# Nanobody changes at the surface of YceI

The target was the polyisoprenoid-binding protein YceI from Actinokineospora.

Target sequence: MTAGVTPVAIELPESARYRLVPTRCSARFTVTKLGLFRVSGEFTVSSGAVSVADGVARVHAELDAASFRTAMSQRDKDIKSAKFLDVAVFPTLSYDGELVGDRIEGTLRVRDRLVPTDLALTVVHFGPDRVDATATARIDRFEAGLTKAKGIVGQFVDIALTVTLVRSEGERT

Starting nanobody, numbered sequentially along its chain: QVQLVESGGGLVQAEGSLRLSCLVSGDLFNSGFLGWYRQAPGKQREFVARILGETRIEYADSVRGRFTISKDNSKKTLYLQMGSLQPEDTAVYYCRLLTTPGYWGQGTQVTVSS

This is the structural model for those sequences.
Amino acid sequence: MTAGVTPVAIELPESARYRLVPTRCSARFTVTKLGLFRVSGEFTVSSGAVSVADGVARVHAELDAASFRTAMSQRDKDIKSAKFLDVAVFPTLSYDGELVGDRIEGTLRVRDRLVPTDLALTVVHFGPDRVDATATARIDRFEAGLTKAKGIVGQFVDIALTVTLVRSEGERT
Amino acid sequence: QVQLVESGGGLVQAEGSLRLSCLVSGDLFNSGFLGWYRQAPGKQREFVARILGETRIEYADSVRGRFTISKDNSKKTLYLQMGSLQPEDTAVYYCRLLTTPGYWGQGTQVTVSS
């Protein structure tokens, strides 16, 4: 998890708000096909925020479901269809979580289902105005109702995130 | 207002047992995932056990084999059966509902004397 990275200790301010910088974020989802081949796709991060109040950090993030992309356009079309993500009806995947100890514990909403999703967090840079972090998770796609292709596509999805957060200044207005 | 109410804490001797209960407001019981956490004096709140699905139960390594989590859907109650208690199990135990937003109970004190 943290191998090959020098983690920085997290010292949360008593109160703060951070926003994700979508262009500096990645959300990669990986499954195993036929027990052997790893197939990856990425979502665009649409938005996100971390709010710290009374030393409690809460996370909200959104992924654009229609942005999902792999190396194969036909796979992308299939995954976005009603059989899987159904992006016409469910345009957003959303995450809500809370920092508990050294992990973020939360849920990912996929279509109309909540999937328990804990993020193993590694802070790469922690400064007064900017935080860079990586995170990993593993989810059970069947809990999201994504049960097609059993026996071909593995049950578990590995998630790798890279994020940049910037501290929001309170507007004076 | 969310209500998660823990009970069953108290003072117990080492090697003893306790059963904690957490009553969850009826509409919330099935809205997410339920678990137990604890916080000893001077330490961070830590995970103990949680129920994530039909058959998925997770335990912290420090309690595996000694503690059993369960729930009763008809009573809207989460349980933690704690056995072979040791002084290091002394903490405030919290019930948590993991949903959007997440909720914590107010906690119940467990004290294990030697």
């Amino acid at each position: 998890m943290t191998a090959g990275v020098t983690p920085v200790a997290i010292e949360l301010p008593e109160s703060a708000r951070y926003r994700l910088v979508p262009t500096r974020c990645s959300a990669r989802f990986t499954v195993t096909k036929l027990g052997l081949f790893r197939v990856s796709g990425e979502f665009t991060v649409s938005s996100g925020a971390v709010s710290v109040a009374d030393g409690v950090a809460r996370v909200h993030a959104e992924l654009d479901a229609a942005s999902f992309r792999t190396a194969m356009s036909q796979r992308d079309k299939d995954i976005k269809s009603a059989k899987f993500l159904d992006v016409a009806v469910f345009p957003t995947l959303s995450y809500d979580g809370e920092l508990v100890g050294d992990r973020i514990e939360g849920t990912l909403r996929v279509r109309d289902r909540l999937v328990p999703t804990d993020l193993a967090l590694t802070v790469v840079h922690f400064g007064p105005d900017r935080v860079d972090a990586t995170a990993t998770a593993r989810i059970d796609r069947f809990e999201a109702g994504l049960t097609k292709a059993k026996g071909i596509v593995g049950q578990f999805v590995d998630i790798a995130l890279t994020v940049t957060l910037v501290r929001s200044e309170g507007e004076r207005t | 207002q969310v209500q998660l109410v823990e009970s069953g804490g108290g003072l117990v001797q080492a090697e003893g047992s306790l059963r904690l209960s957490c009553l969850v407001s009826g509409d919330l019981f099935n809205s997410g995932f339920l678990g137990w956490y604890r916080q000893a004096p001077g330490k961070q709140r830590e995970f103990v056990a949680r129920i994530l699905g039909e058959t998925r139960i997770e335990y912290a390594d420090s309690v595996r084999g000694r503690f059993t989590i369960s729930k009763d859907n008809s009573k809207k109650t989460l349980y933690l059966q704690m056995g072979s208690l040791q002084p290091e199990d002394t903490a405030v135990y919290y019930c948590r509902l993991l949903t959007t937003p997440g909720y914590w109970g107010q906690g119940t004190q467990v004290t294990v004397s030697s």

All structures and effects on binding described here were computed, not measured.

## Candidate 1: L52V/L98Q

The binder's L52, in CDR2, packed against target P116, while L98, in CDR3, lay on target strand residues G106 and T107. Changing both was predicted to be harmful, and the starting design remained the incumbent. No reliable binding arrangement emerged. Shortening one leucine and making the other polar may have weakened the packing.

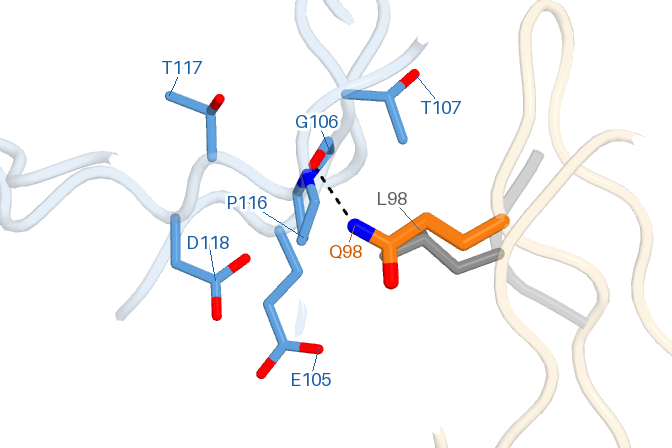
L98Q near target G106, T107 and P116, with the old side chain gray, the new one orange and target residues blue. In every panel, a dashed line is a polar contact in that particular model; the description keeps to bonds found in a majority of the models.

## Candidate 2: P101S/G102L

In CDR3, P101 had no lasting target contact and G102 only grazed target R58. The predicted effect was strongly positive, making this the incumbent. L102 packed on target G97 and E98, and binder T100 now also reached target L114. S101 made no consistent contact. Leucine probably added buried surface, although losing the proline could also have let the loop settle differently.

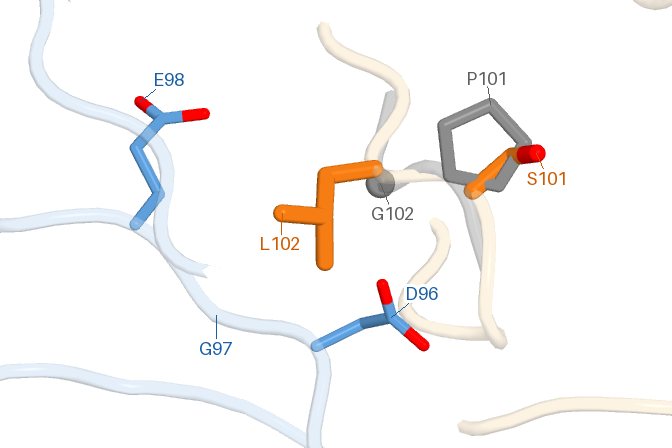
P101S/G102L with target D96, G97 and E98.

## Candidate 3: F33Y/L102S

CDR1's F33 rested on target T107, L114 and P116, and L102 on target G97 and E98. This candidate came out far behind in the prediction. Y33 kept T107 and P116 and hydrogen-bonded to the L114 backbone, while S102 hydrogen-bonded to E98. In this setting, the new bonds apparently did not repay the lost packing.

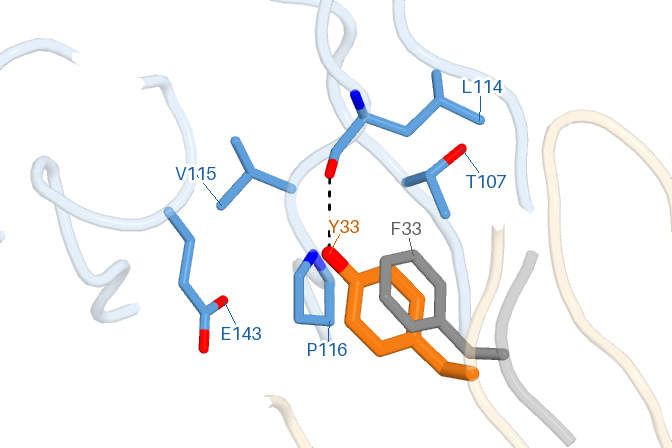
F33Y beside target T107, L114 and P116.

## Candidate 4: F33V/L98D

F33 and L98 both touched target T107, with F33 extending to L114 and P116, and L98 to G106. Replacing them was predicted to be very harmful, and the binder could not be placed with confidence. Valine lacks the ring's breadth, and aspartate may have been repelled by nearby target E105.

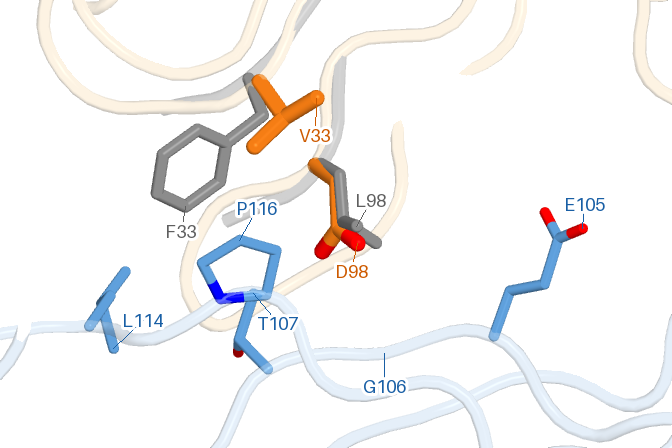
F33V/L98D laid onto the earlier design's pose, with target E105, T107, L114 and P116.

## Candidate 5: R50Y/R96K

Both arginines formed salt bridges in the starting complex: CDR2's R50 with target D118, and CDR3's R96 with target E98 and E105. The predicted effect was strongly negative, with no dependable pose. Tyrosine removed a charge, and lysine, though still positive, may not have reproduced arginine's reach and hydrogen-bonding geometry.

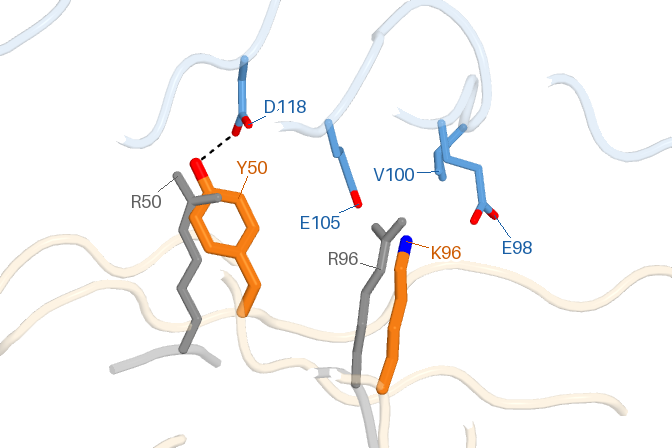
R50Y/R96K with target E98, E105 and D118.

## Candidate 6: F33Y/R56F

F33 covered the target's T107, L114 and P116, while CDR2's R56 paired with E143 in a target helix. The prediction put this candidate far behind and left its placement uncertain. Phenylalanine cannot form that salt bridge, a plausible cost, though the tyrosine may have contributed too.

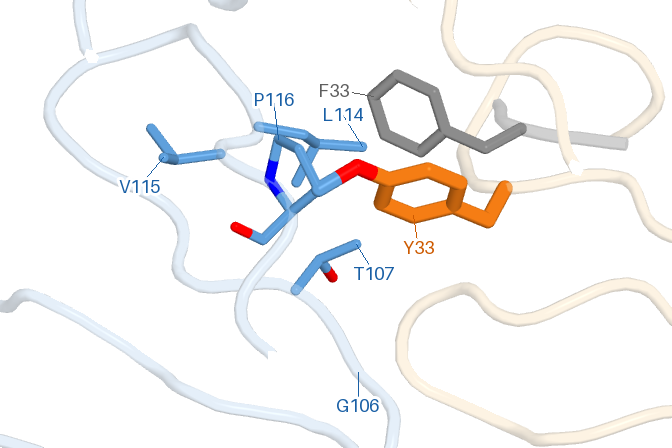
F33Y near target G106, T107, L114 and P116.

## Candidate 7: R50S/L102M

R50 supplied the salt bridge to target D118, and L102 the packing on target G97 and E98. Together these changes were predicted to do considerable harm, and no convincing complex formed. Methionine preserves much of leucine's character, so the missing positive charge seemed the likelier cause.

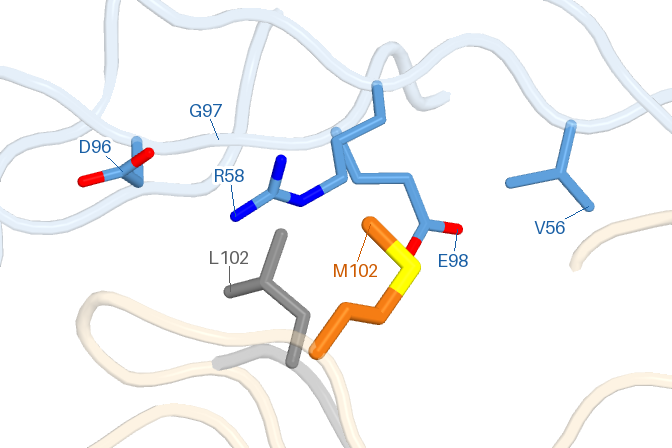
L102M with target R58, D96, G97 and E98.

## Candidate 8: F33S/L52F

F33 and L52 shared target P116, and F33 also touched T107 and L114. The predicted effect was large and negative, and the binding mode was unresolved. A ring at binder position 52 apparently could not substitute for the one removed from 33, and may itself have crowded the site.

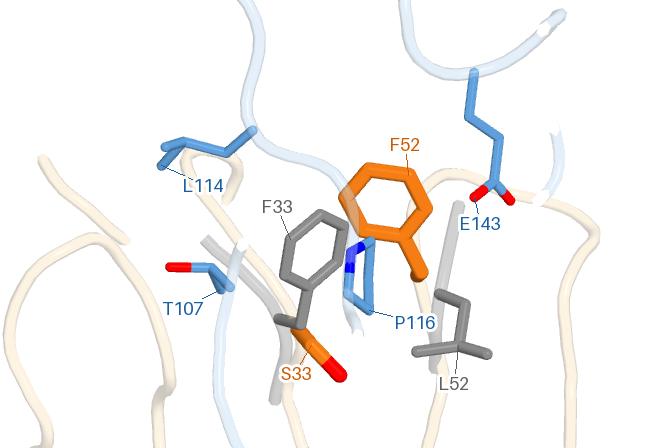
F33S/L52F around target T107, L114, P116 and E143.

## Candidate 9: L98R/S101T

Within CDR3, L98 sat against target G106 and T107, whereas S101 had no regular partner. This pair fell far behind in the prediction, without a trustworthy pose. Despite the acidic surroundings, a long, charged arginine may have fitted poorly against the strand, though the threonine's effect was not separated out.

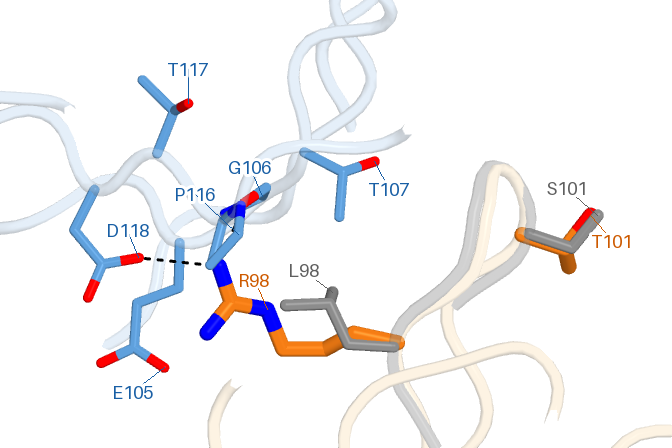
L98R/S101T with target E105, G106, T107 and D118.

## Candidate 10: T99D/L102T

CDR3's T99 made a backbone hydrogen bond to target T107, and L102 leaned on target G97 and E98. The changes were predicted to be highly harmful, leaving the binder's position in doubt. Aspartate could in principle keep a backbone bond, but its charge may have been unwelcome on this acidic face, and threonine offered less packing than leucine.

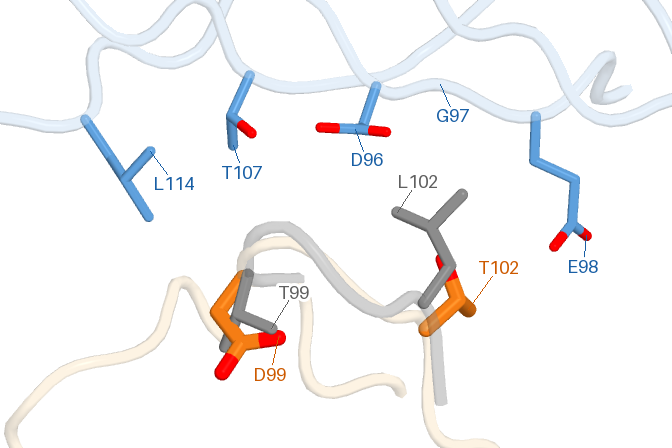
T99D/L102T near target D96, E98, T107 and L114.

## Candidate 11: S31M/R50S/L98F

CDR1's S31 brushed target L114, R50 paired with target D118, and L98 contacted target G106 and T107. The candidate finished far behind in the prediction and had no credible docking arrangement. Losing the salt bridge and pushing a bulky ring against the strand were both possible reasons.

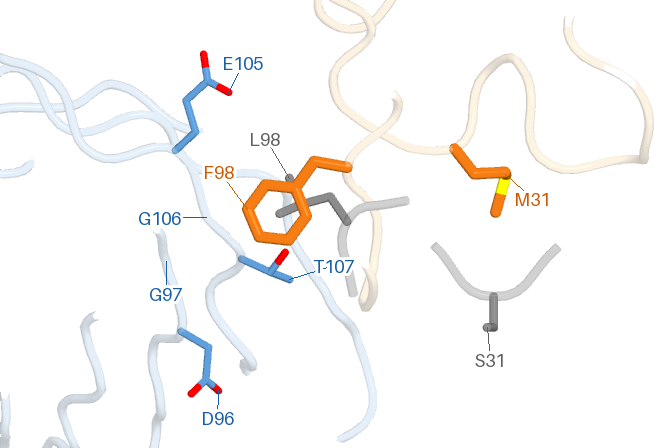
S31M/L98F with target D96, E105, G106 and T107.

## Candidate 12: L98V/L102S

These CDR3 leucines packed on the target, L98 at G106 and T107, and L102 at G97 and E98. Shortening both had a strongly negative predicted effect. V98 retained only G106, and S102 scarcely reached E98. The loop seemed to have given up contact in both places with nothing in return.

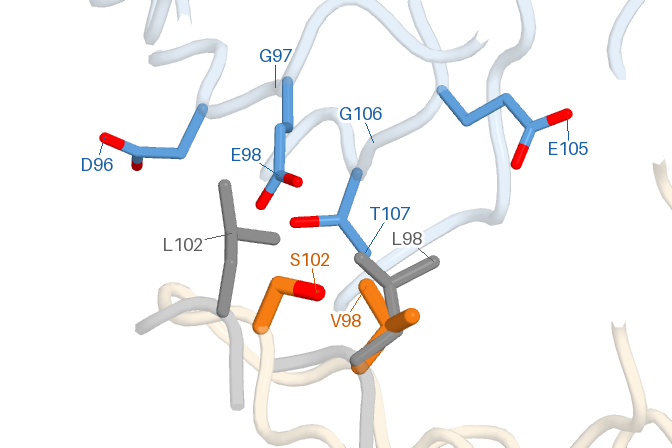
L98V/L102S with target G97, E98, G106 and T107.

## Candidate 13: F33I/L102I

F33 lay over target T107, L114 and P116, and L102 over target G97 and E98. The isoleucines were predicted to be very harmful, and no pose could be assigned reliably. Both sites stayed hydrophobic, suggesting that shape mattered: isoleucine branches near the backbone and has no flat aromatic face.

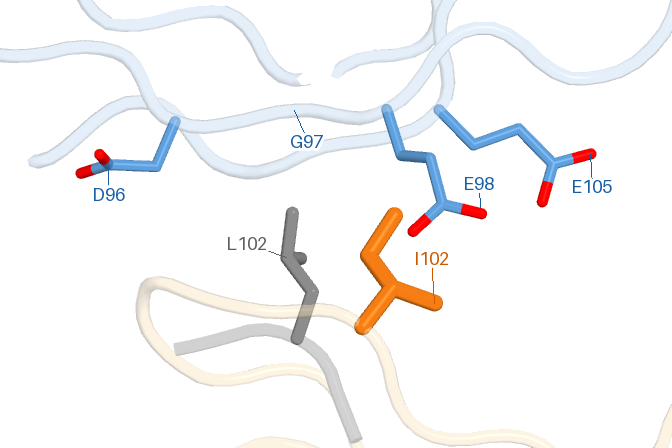
L102I beside target D96, G97 and E98.

## Candidate 14: R50P/L98M

R50 bridged to target D118, while L98 packed along target G106 and T107. In the prediction this candidate trailed by a wide margin, its orientation unsettled. Proline removed the charge and may have distorted the binder's strand, which made the milder methionine change impossible to judge.

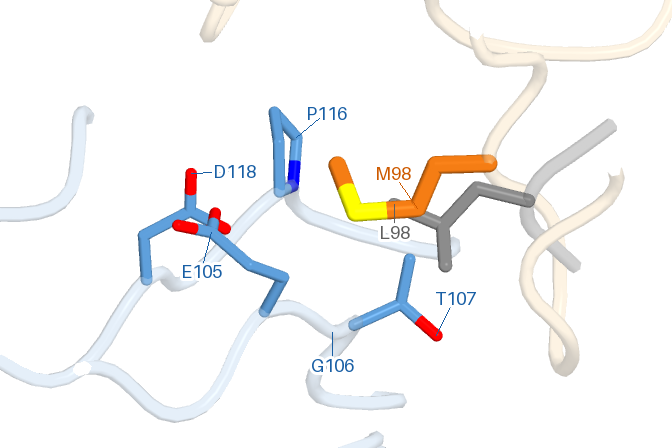
L98M near target E105, G106, T107 and P116.

## Candidate 15: G53T/L102S

CDR2's G53 had no persistent target contact, and L102 packed on target G97 and E98. The predicted effect was positive, and this candidate became the incumbent. T53 packed against target E143, while S102 hydrogen-bonded to target E98. Since L102S had appeared in two losing candidates, the added contact from threonine was an attractive explanation, but G53T was never tried alone.

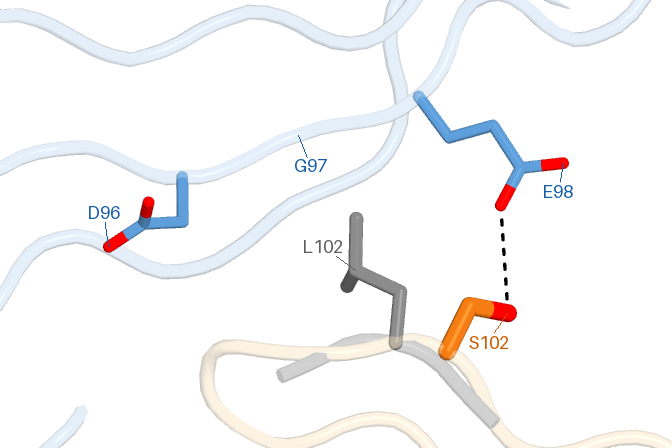
L102S with target D96, G97 and E98.

## Candidate 16: S31E/F33Y/L98V

S31 lightly touched target L114, F33 packed on target T107, L114 and P116, and L98 on target G106 and T107. The combination came out ahead in the prediction and replaced the incumbent.

E31 still only skimmed L114. Y33 packed on T107 and P116 and hydrogen-bonded to the G106 backbone, while V98 packed on G106. Elsewhere, binder R50 gained a salt bridge to target E105, T53 reached target P116, and R56 hydrogen-bonded to that proline's backbone. The smaller valine may have made room for the tyrosine hydroxyl and let CDR2 sit closer. That would fit the earlier losses when F33Y and L98V appeared separately, although the other residues differed too.

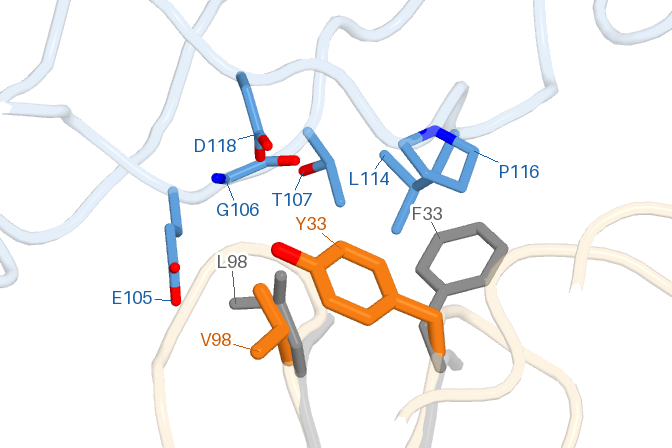
F33Y/L98V with target E105, G106, T107 and P116.

## What the predictions favored on this target

Candidate 16 was the best design, far ahead of the start in the prediction and with a confidently modelled interface. It carried S31E, F33Y, G53T, L98V, P101S and G102S, the last by way of leucine.

Final sequence: QVQLVESGGGLVQAEGSLRLSCLVSGDLFNEGYLGWYRQAPGKQREFVARILTETRIEYADSVRGRFTISKDNSKKTLYLQMGSLQPEDTAVYYCRLVTTSSYWGQGTQVTVSS

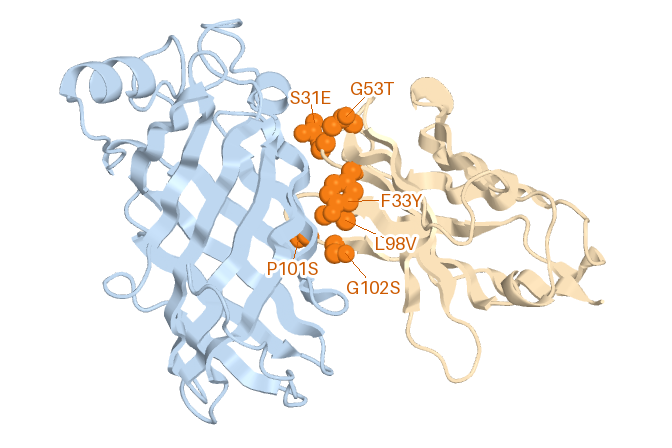
The whole final complex, with the target pale blue, the binder pale orange and side chains differing from the start as orange spheres.

The predictions favored arginines facing the target's acidic residues: binder R50 against E105 and D118, R56 against E143, and R96 against E105. Every candidate that replaced one lost heavily, though always alongside other changes. Framework Y37 also hydrogen-bonded to target E105.

Over target T107 and P116, they favored an aromatic ring at binder position 33, supported on P116 by L52 and T53. Binder position 98 suited leucine or, alongside Y33, valine against target G106. In the rest of CDR3, T99 held a backbone bond to target T107, T100 packed on target D96 and L114, and position 102 met target E98 through either leucine packing or a serine hydrogen bond. Binder positions 31 and 101 offered little direct contact.

The predictions argued against removing the arginines or the ring at 33, putting polar, charged or aromatic side chains at binder position 98, and placing aspartate at 99. Because changes always came in groups, these preferences were tentative: F33Y, L98V and L102S each appeared in losing candidates, yet all belonged to the combination the predictions favored most.